Student: The target is a cyclic nucleotide-binding domain-containing protein from Nitrososphaerota: MGEIGEVMHLARSGRLIVKLSSEARPGEILVDASGKRVGKIAELIGPVKAPYASVIPMTDRTAKLVGAKVFSAGMAKPARRQRR

The starting design is a 63-residue minibinder: QPKIVDIYVSASEKTRKRMISEMRKRSKNPGLFRFIPEKEGDEDYDEETIDMLAEQAEKVLNQ

The two are predicted to dock like this:
């Protein structure tokens, strides 16, 4: 099971705050257990040894994601050095 | 035993200062936190998020 973490809450800014259980980095695309897109990691916050990811949502149903496990779908597609 | 806890914080000067201040208020040993700025950003994390980060940082410190 390649889970990356769990959605802890929706921050006031609209970011999903994910507690990480595996190594992750900015730019990584996250999906739910059904494979539906959740969002993209914008930055890491909190202790370096036990970090959280601040995730920009790619879905409108963010409140329903609280408590959900998330999984990595890989990095955003860099055909070459893309700005994003 | 880690004596220093490295903590990622927002790169924005205003947000970073607030996060550090609020996290230090919640700690018994704030001098043992070392704050590492992330990429440039204006994200102003709310009190619930800061509470969670401080709680986790204390757990790391006490391990």
């Amino acid at each position: 099971m390649g889970e990356i973490g769990e959605v802890m809450h929706l921050a006031r800014s609209g970011r999903l705050i994910v507690k990480l259980s595996s190594e992750a980095r900015p730019g990584e695309i996250l999906v739910d257990a059904s494979g539906k897109r959740v969002g993209k990691i914008a930055e890491l916050i909190g202790p370096v040894k036990a970090p959280y990811a601040s995730v920009i949502p790619m879905t409108d149903r963010t409140a329903k994601l609280v408590g959900a496990k998330v999984f990595s779908a890989g990095m955003a597609k860099p055909a070459r050095r893309q700005r994003r | 035993q880690p004596k220093i806890v490295d903590i990622y914080v927002s790169a924005s000067e205003k947000t970073r200062k607030r996060m550090i201040s609020e996290m230090r208020k919640r700690s018994k040993n704030p001098g043992l936190f070392r704050f590492i700025p992330e990429k440039e950003g204006d994200e102003d994390y709310d009190e619930e998020t800061i509470d969670m980060l401080a709680e986790q940082a204390e757990k790391v410190l006490n391990q």

How does it sit?

Tutor: Its first strand pairs with the target backbone at G46 and V48. A binder loop carrying E43, Y45 and D46 reaches the target's R12, S13, R15 and S54, while the second helix covers target H9, I17, P47 and Y52. All structures and outcomes here come from computed models of the interface, not measurements.

Student: What does D6E/Y8R do? Binder D6 pairs with target V48, and Y8 pairs with G46 while lying against L44, I45, V48 and P51.

Tutor: It comes out ahead in the prediction and becomes the incumbent. Both backbone hydrogen bonds persist, and R8 keeps every neighbor except P51. Arginine's long stem may substitute for the ring, but the contacts don't explain the gain.

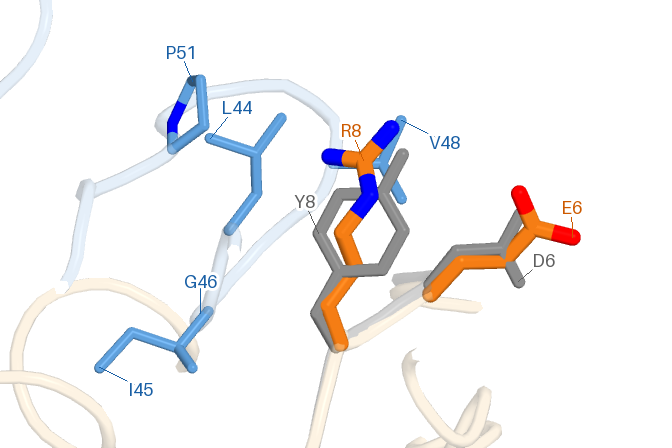
Y8R and D6E near target L44, G46, V48 and P51, with old side chains gray, new ones orange and target residues blue. Dashes in these pictures mark polar contacts in a single prediction; the description keeps to bonds found in a majority of the models.

Student: And K17R/E38T? Binder K17 has no lasting contact, and E38 grazes target L44.

Tutor: The prediction is about level, so the incumbent stays. T38 hydrogen-bonds to target E43, without evident benefit.

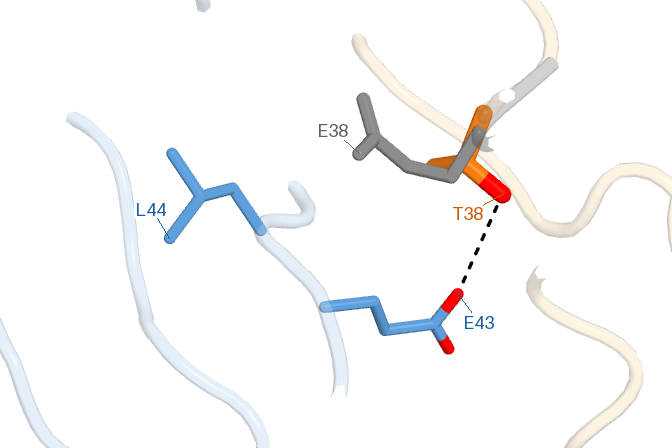
E38T beside target E43 and L44.

Student: In E55R/Q56E, binder E55 makes no regular contact, while Q56 touches target P47 and hydrogen-bonds to Y52.

Tutor: That is a poorer predicted binder. E56 keeps those contacts and R55 adds none, leaving the cause unclear.

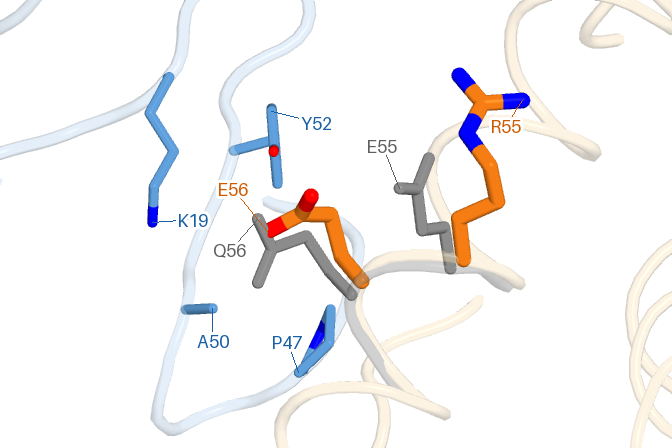
Q56E and E55R with target K19, P47, A50 and Y52.

Student: What about I7V/Q56E? Binder I7 rests against target G46, and Q56 against P47 and Y52.

Tutor: It comes out behind in the prediction, although E56 forms a salt bridge with target K19 and V7 touches G46 and P47. Binder L53 loses G46, so the smaller valine may disturb nearby packing.

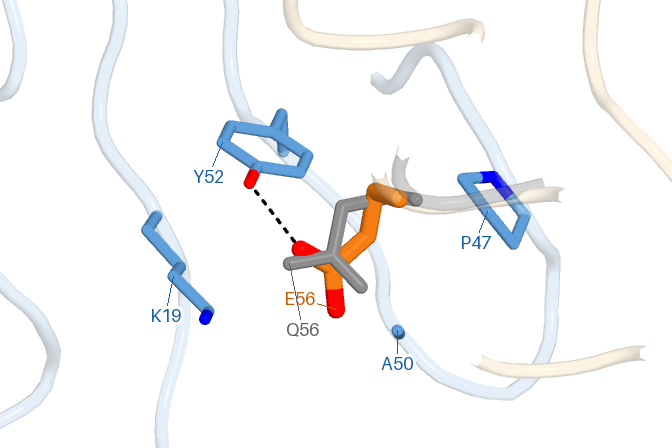
Q56E among target K19, P47, A50 and Y52.

Student: E6L/I7V changes the residues facing target V48 and G46, respectively.

Tutor: The result is a poorer predicted binder, with the same contacts. Both I7V variants fall behind, which casts suspicion on valine without isolating it.

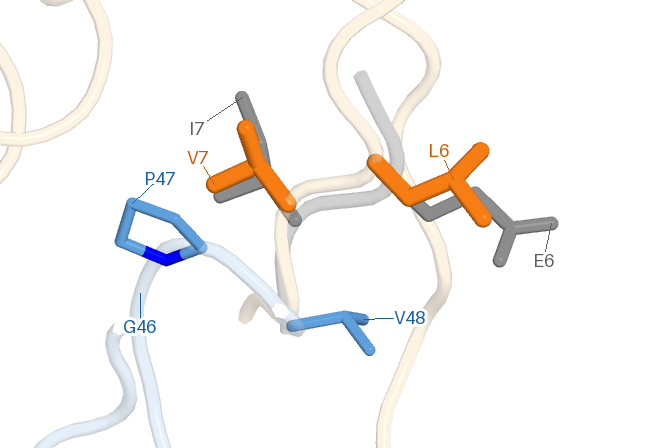
E6L and I7V along target G46, P47 and V48.

Student: How about E6I/R8M/D42L? Binder E6 and R8 pair with target V48 and G46, and D42 brushes R15.

Tutor: This falls far behind in the prediction. Both backbone hydrogen bonds vanish, I6 and M8 only skim the target, and L42 has no stable contact. Losing the strand pairing probably explains much of it.

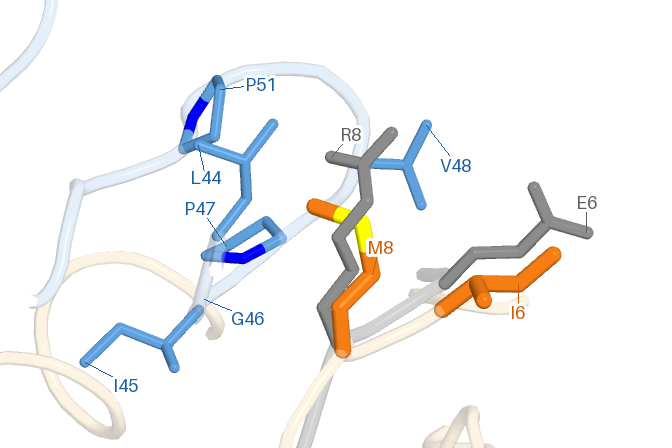
R8M and E6I by target L44 through V48 and P51.

Student: G41R/A57I replaces small residues that lightly touch target E43 and P47, respectively.

Tutor: It is a much poorer predicted binder. I57 settles against P47, but R41 lands near the positive target R15, and binder E43 loses its hydrogen bond to S13 and packing with R15. Repulsion or lost glycine flexibility could be displacing the loop.

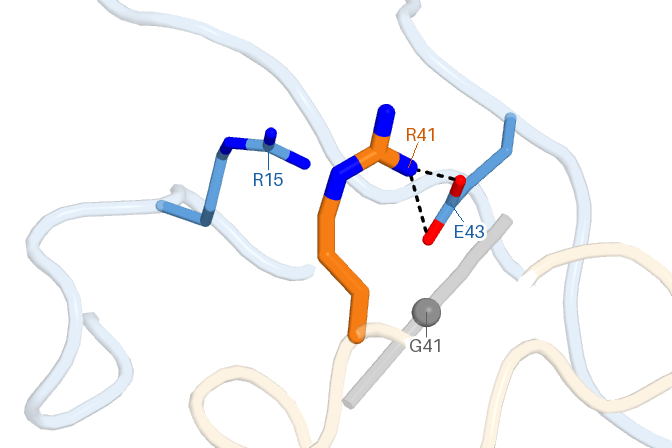
G41R near target R15 and E43, with the old binder overlaid on the new pose.

Student: And E38D/E43L? Binder E38 grazes target L44, while binder E43 hydrogen-bonds to S13 and forms a salt bridge with R15.

Tutor: The prediction puts it behind. D38 still grazes L44, and L43 leans on R15 but can make neither polar bond. Binder Y45 also loses target I17 and its bond to S54, suggesting a loosened loop.

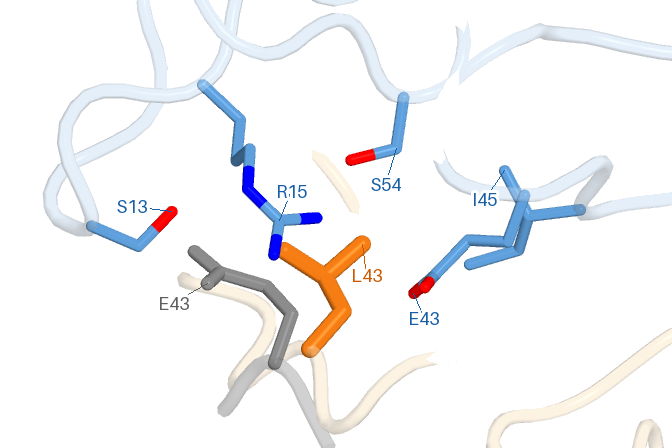
E43L with target S13, R15, E43, I45 and S54.

Student: In S10P/T49I, binder S10 brushes target E43, and T49 hydrogen-bonds to H9 and touches I17.

Tutor: This is a better predicted binder and takes over as incumbent, despite a few lost contacts elsewhere. I49 trades the hydrogen bond for packing against target H9, A11 and I17, a largely nonpolar patch that plausibly suits it. P10 still only brushes the target but might stiffen its loop, so credit is uncertain.

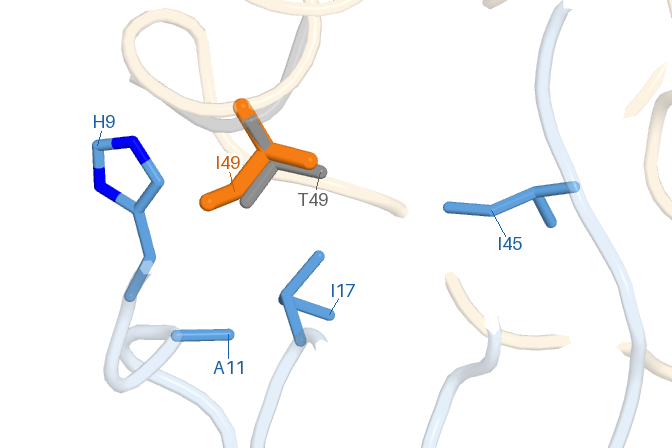
T49I against target H9, A11, I17 and I45.

Student: What happens with E6M/E43L? Binder E6 pairs with target V48, and binder E43 now just bonds to S13.

Tutor: It comes out behind in the prediction. M6 preserves the pairing, while L43 contacts R15 without bonding to S13. Both E43L variants lose ground, consistent with a preference for a polar group there.

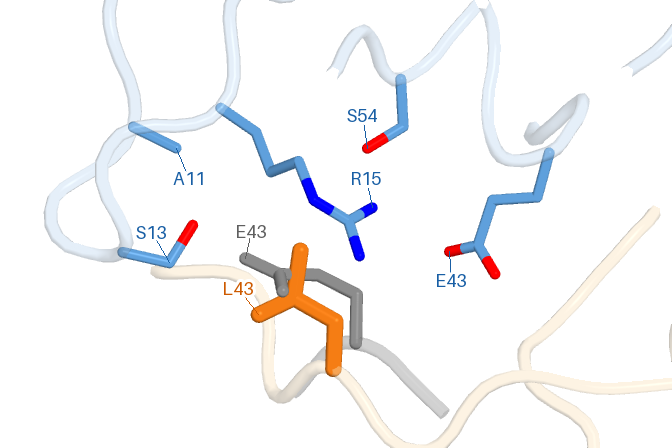
E43L near target A11, S13, R15, E43 and S54.

Student: Consider R8D/E40K/Y45F. Binder R8 covers target L44, I45 and V48, and E40 skims target E43. Binder Y45 touches I17 and I45 and hydrogen-bonds to target E43 and S54.

Tutor: The variant is a far poorer predicted binder. D8 retains only its backbone bond to G46, K40 has no lasting contact, and F45, lacking the hydroxyl, touches only target I45. Lost packing and lost hydrogen bonds could both contribute.

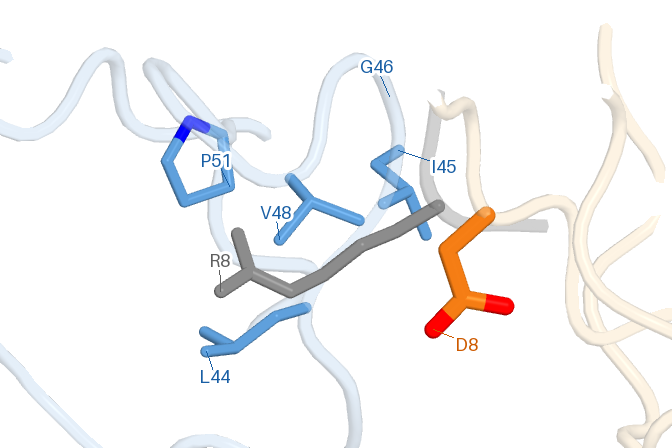
R8D beside target L44, I45, G46, V48 and P51.

Student: And E6M/G41Y, where binder E6 meets target V48 and G41 grazes target E43?

Tutor: It lands far behind in the prediction. M6 keeps its contacts and Y41 finds no firm partner. Binder E43 loses its bond to S13, and Y45 loses target I17 and its bond to target E43. Both replacements of G41 accompany disrupted loop contacts, so the loop may need glycine.

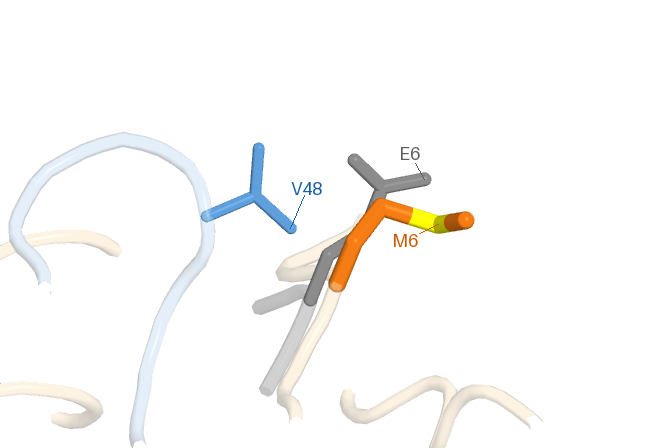
E6M next to target V48.

Student: In E40R/D46V, binder E40 brushes target E43, while D46 forms a salt bridge with R12 and hydrogen-bonds to its backbone.

Tutor: That gives a poorer predicted binder. R40 remains marginal, and V46 leaves R12, only grazing target I45. Binder E48 picks up the R12 backbone, but apparently cannot make up for the aspartate and for bonds lost to S13 and S54.

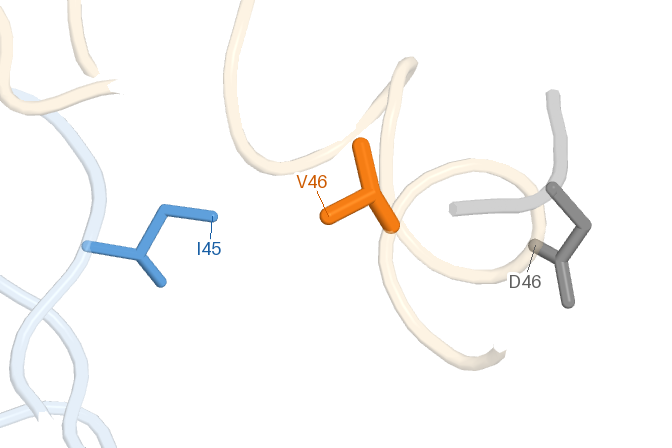
D46V near target I45, with the old binder overlaid on the new pose.

Student: What of K14R/M52A/L53V? Binder K14 has no regular contact, M52 touches target M8, H9 and Y52, and L53 touches I45, G46 and Y52.

Tutor: The prediction hardly moves, and the incumbent remains. A52 keeps H9 and makes a backbone hydrogen bond to target Y52, while V53 retains only Y52. New contacts from binder M19, E38 and E48 may offset the lost packing.

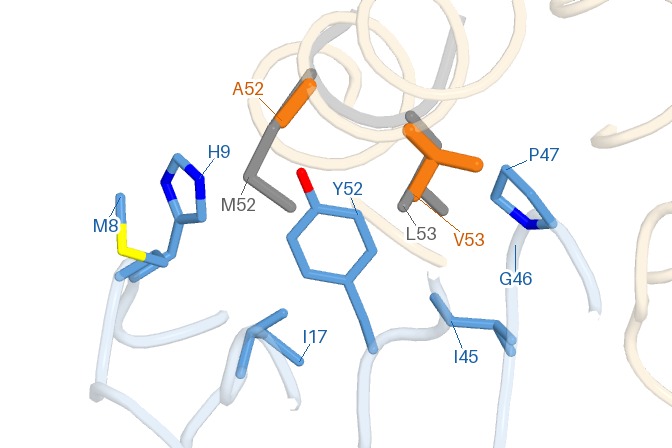
L53V and M52A with target M8, H9, I45, G46 and Y52.

Student: And E38A/D42V? Binder E38 skims target L44, and D42 now has no lasting contact.

Tutor: It comes out behind in the prediction. Neither new residue engages the target, and the contacts offer little explanation. Removing two negative charges near an arginine-bearing surface might matter.

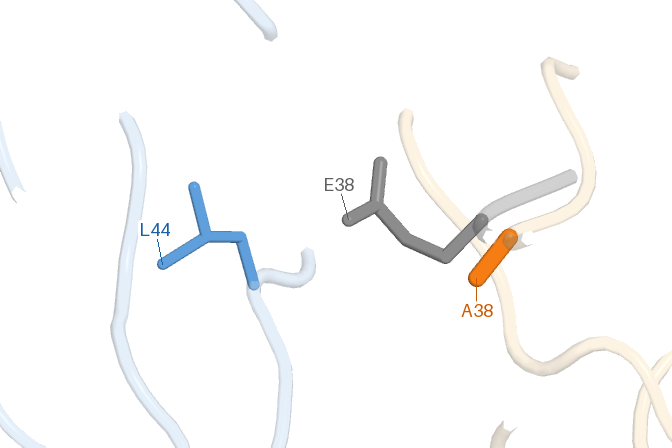
E38A beside target L44.

Student: M52R/L53F changes binder M52, against target M8, H9 and Y52, and L53, against I45, G46 and Y52.

Tutor: This is a much poorer predicted binder. Both keep their neighbors, and R52 even hydrogen-bonds to H9 and the M8 backbone. However, binder Y45 loses target I17 and its bonds to target E43 and S54. Since smaller residues are tolerated here, the added bulk may push the loop out of place.

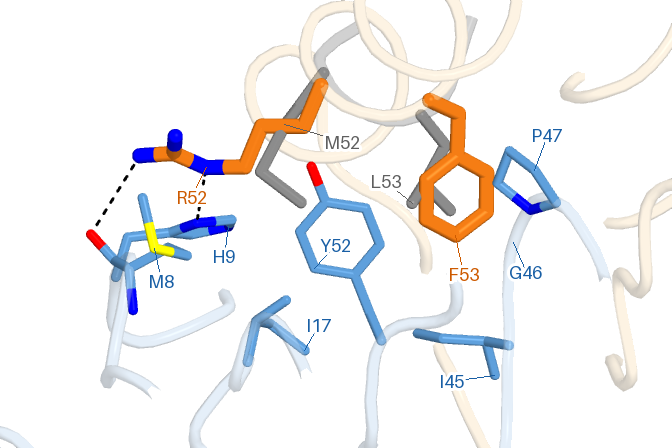
L53F and M52R with target M8, H9, I17, I45, G46 and Y52.

Student: How does Q1G/K14R/Q56E fare? Binder Q1 and K14 have no regular contacts, and Q56 now touches only target Y52.

Tutor: It comes out ahead in the prediction and becomes the incumbent. G1 and R14 stay off the interface, while E56 touches P47 and Y52 and forms a salt bridge with target K19. That bridge may help, but it also appears in the losing I7V/Q56E, so the accompanying mutations or the changed background probably matter.

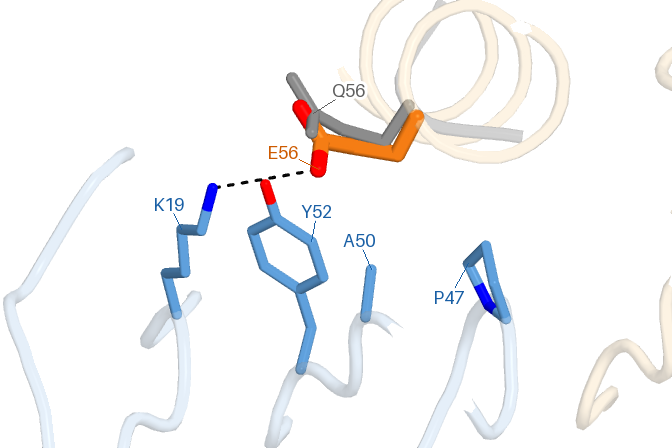
Q56E with target K19, P47, A50 and Y52.

Student: Which design is best overall?

Tutor: This incumbent, which carries Q1G/D6E/Y8R/S10P/K14R/T49I/Q56E. It is a far better predicted binder than the start, with a confidently modelled interface: GPKIVEIRVPASERTRKRMISEMRKRSKNPGLFRFIPEKEGDEDYDEEIIDMLAEEAEKVLNQ

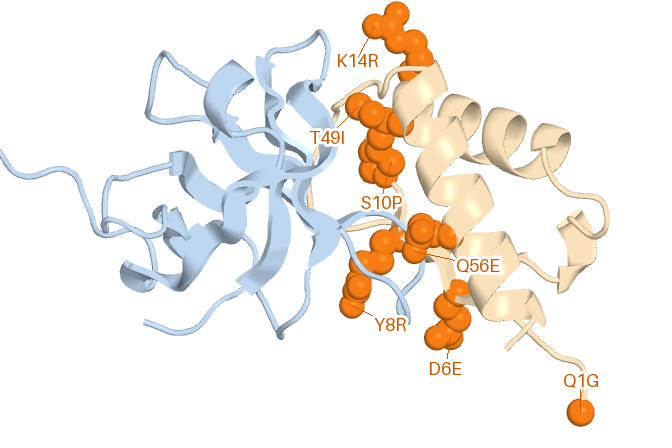
The final complex, with the target pale blue, the binder pale orange and side chains that differ from the start as orange spheres.

Student: So what does this target want?

Tutor: The predictions favor a strand whose positions 6 and 8 pair with target V48 and G46, with glutamate at 6, isoleucine at 7 and a long arginine at 8. In the binder's loop, they favor glycine at 41, glutamate at 43 for target S13 and R15, tyrosine at 45 for target E43 and S54, and aspartate at 46 for R12. On the helix, they favor nonpolar I49 over target H9 and I17, moderate or small residues at 52 and 53 and, in the right context, E56 facing K19.

They disfavor breaking the strand pairing, replacing the loop's acids with hydrophobic residues, removing the Y45 hydroxyl, putting positive charge near target R15, and adding bulk at binder 41, or at 52 and 53. Because the mutations come in groups, each single-position preference remains an inference.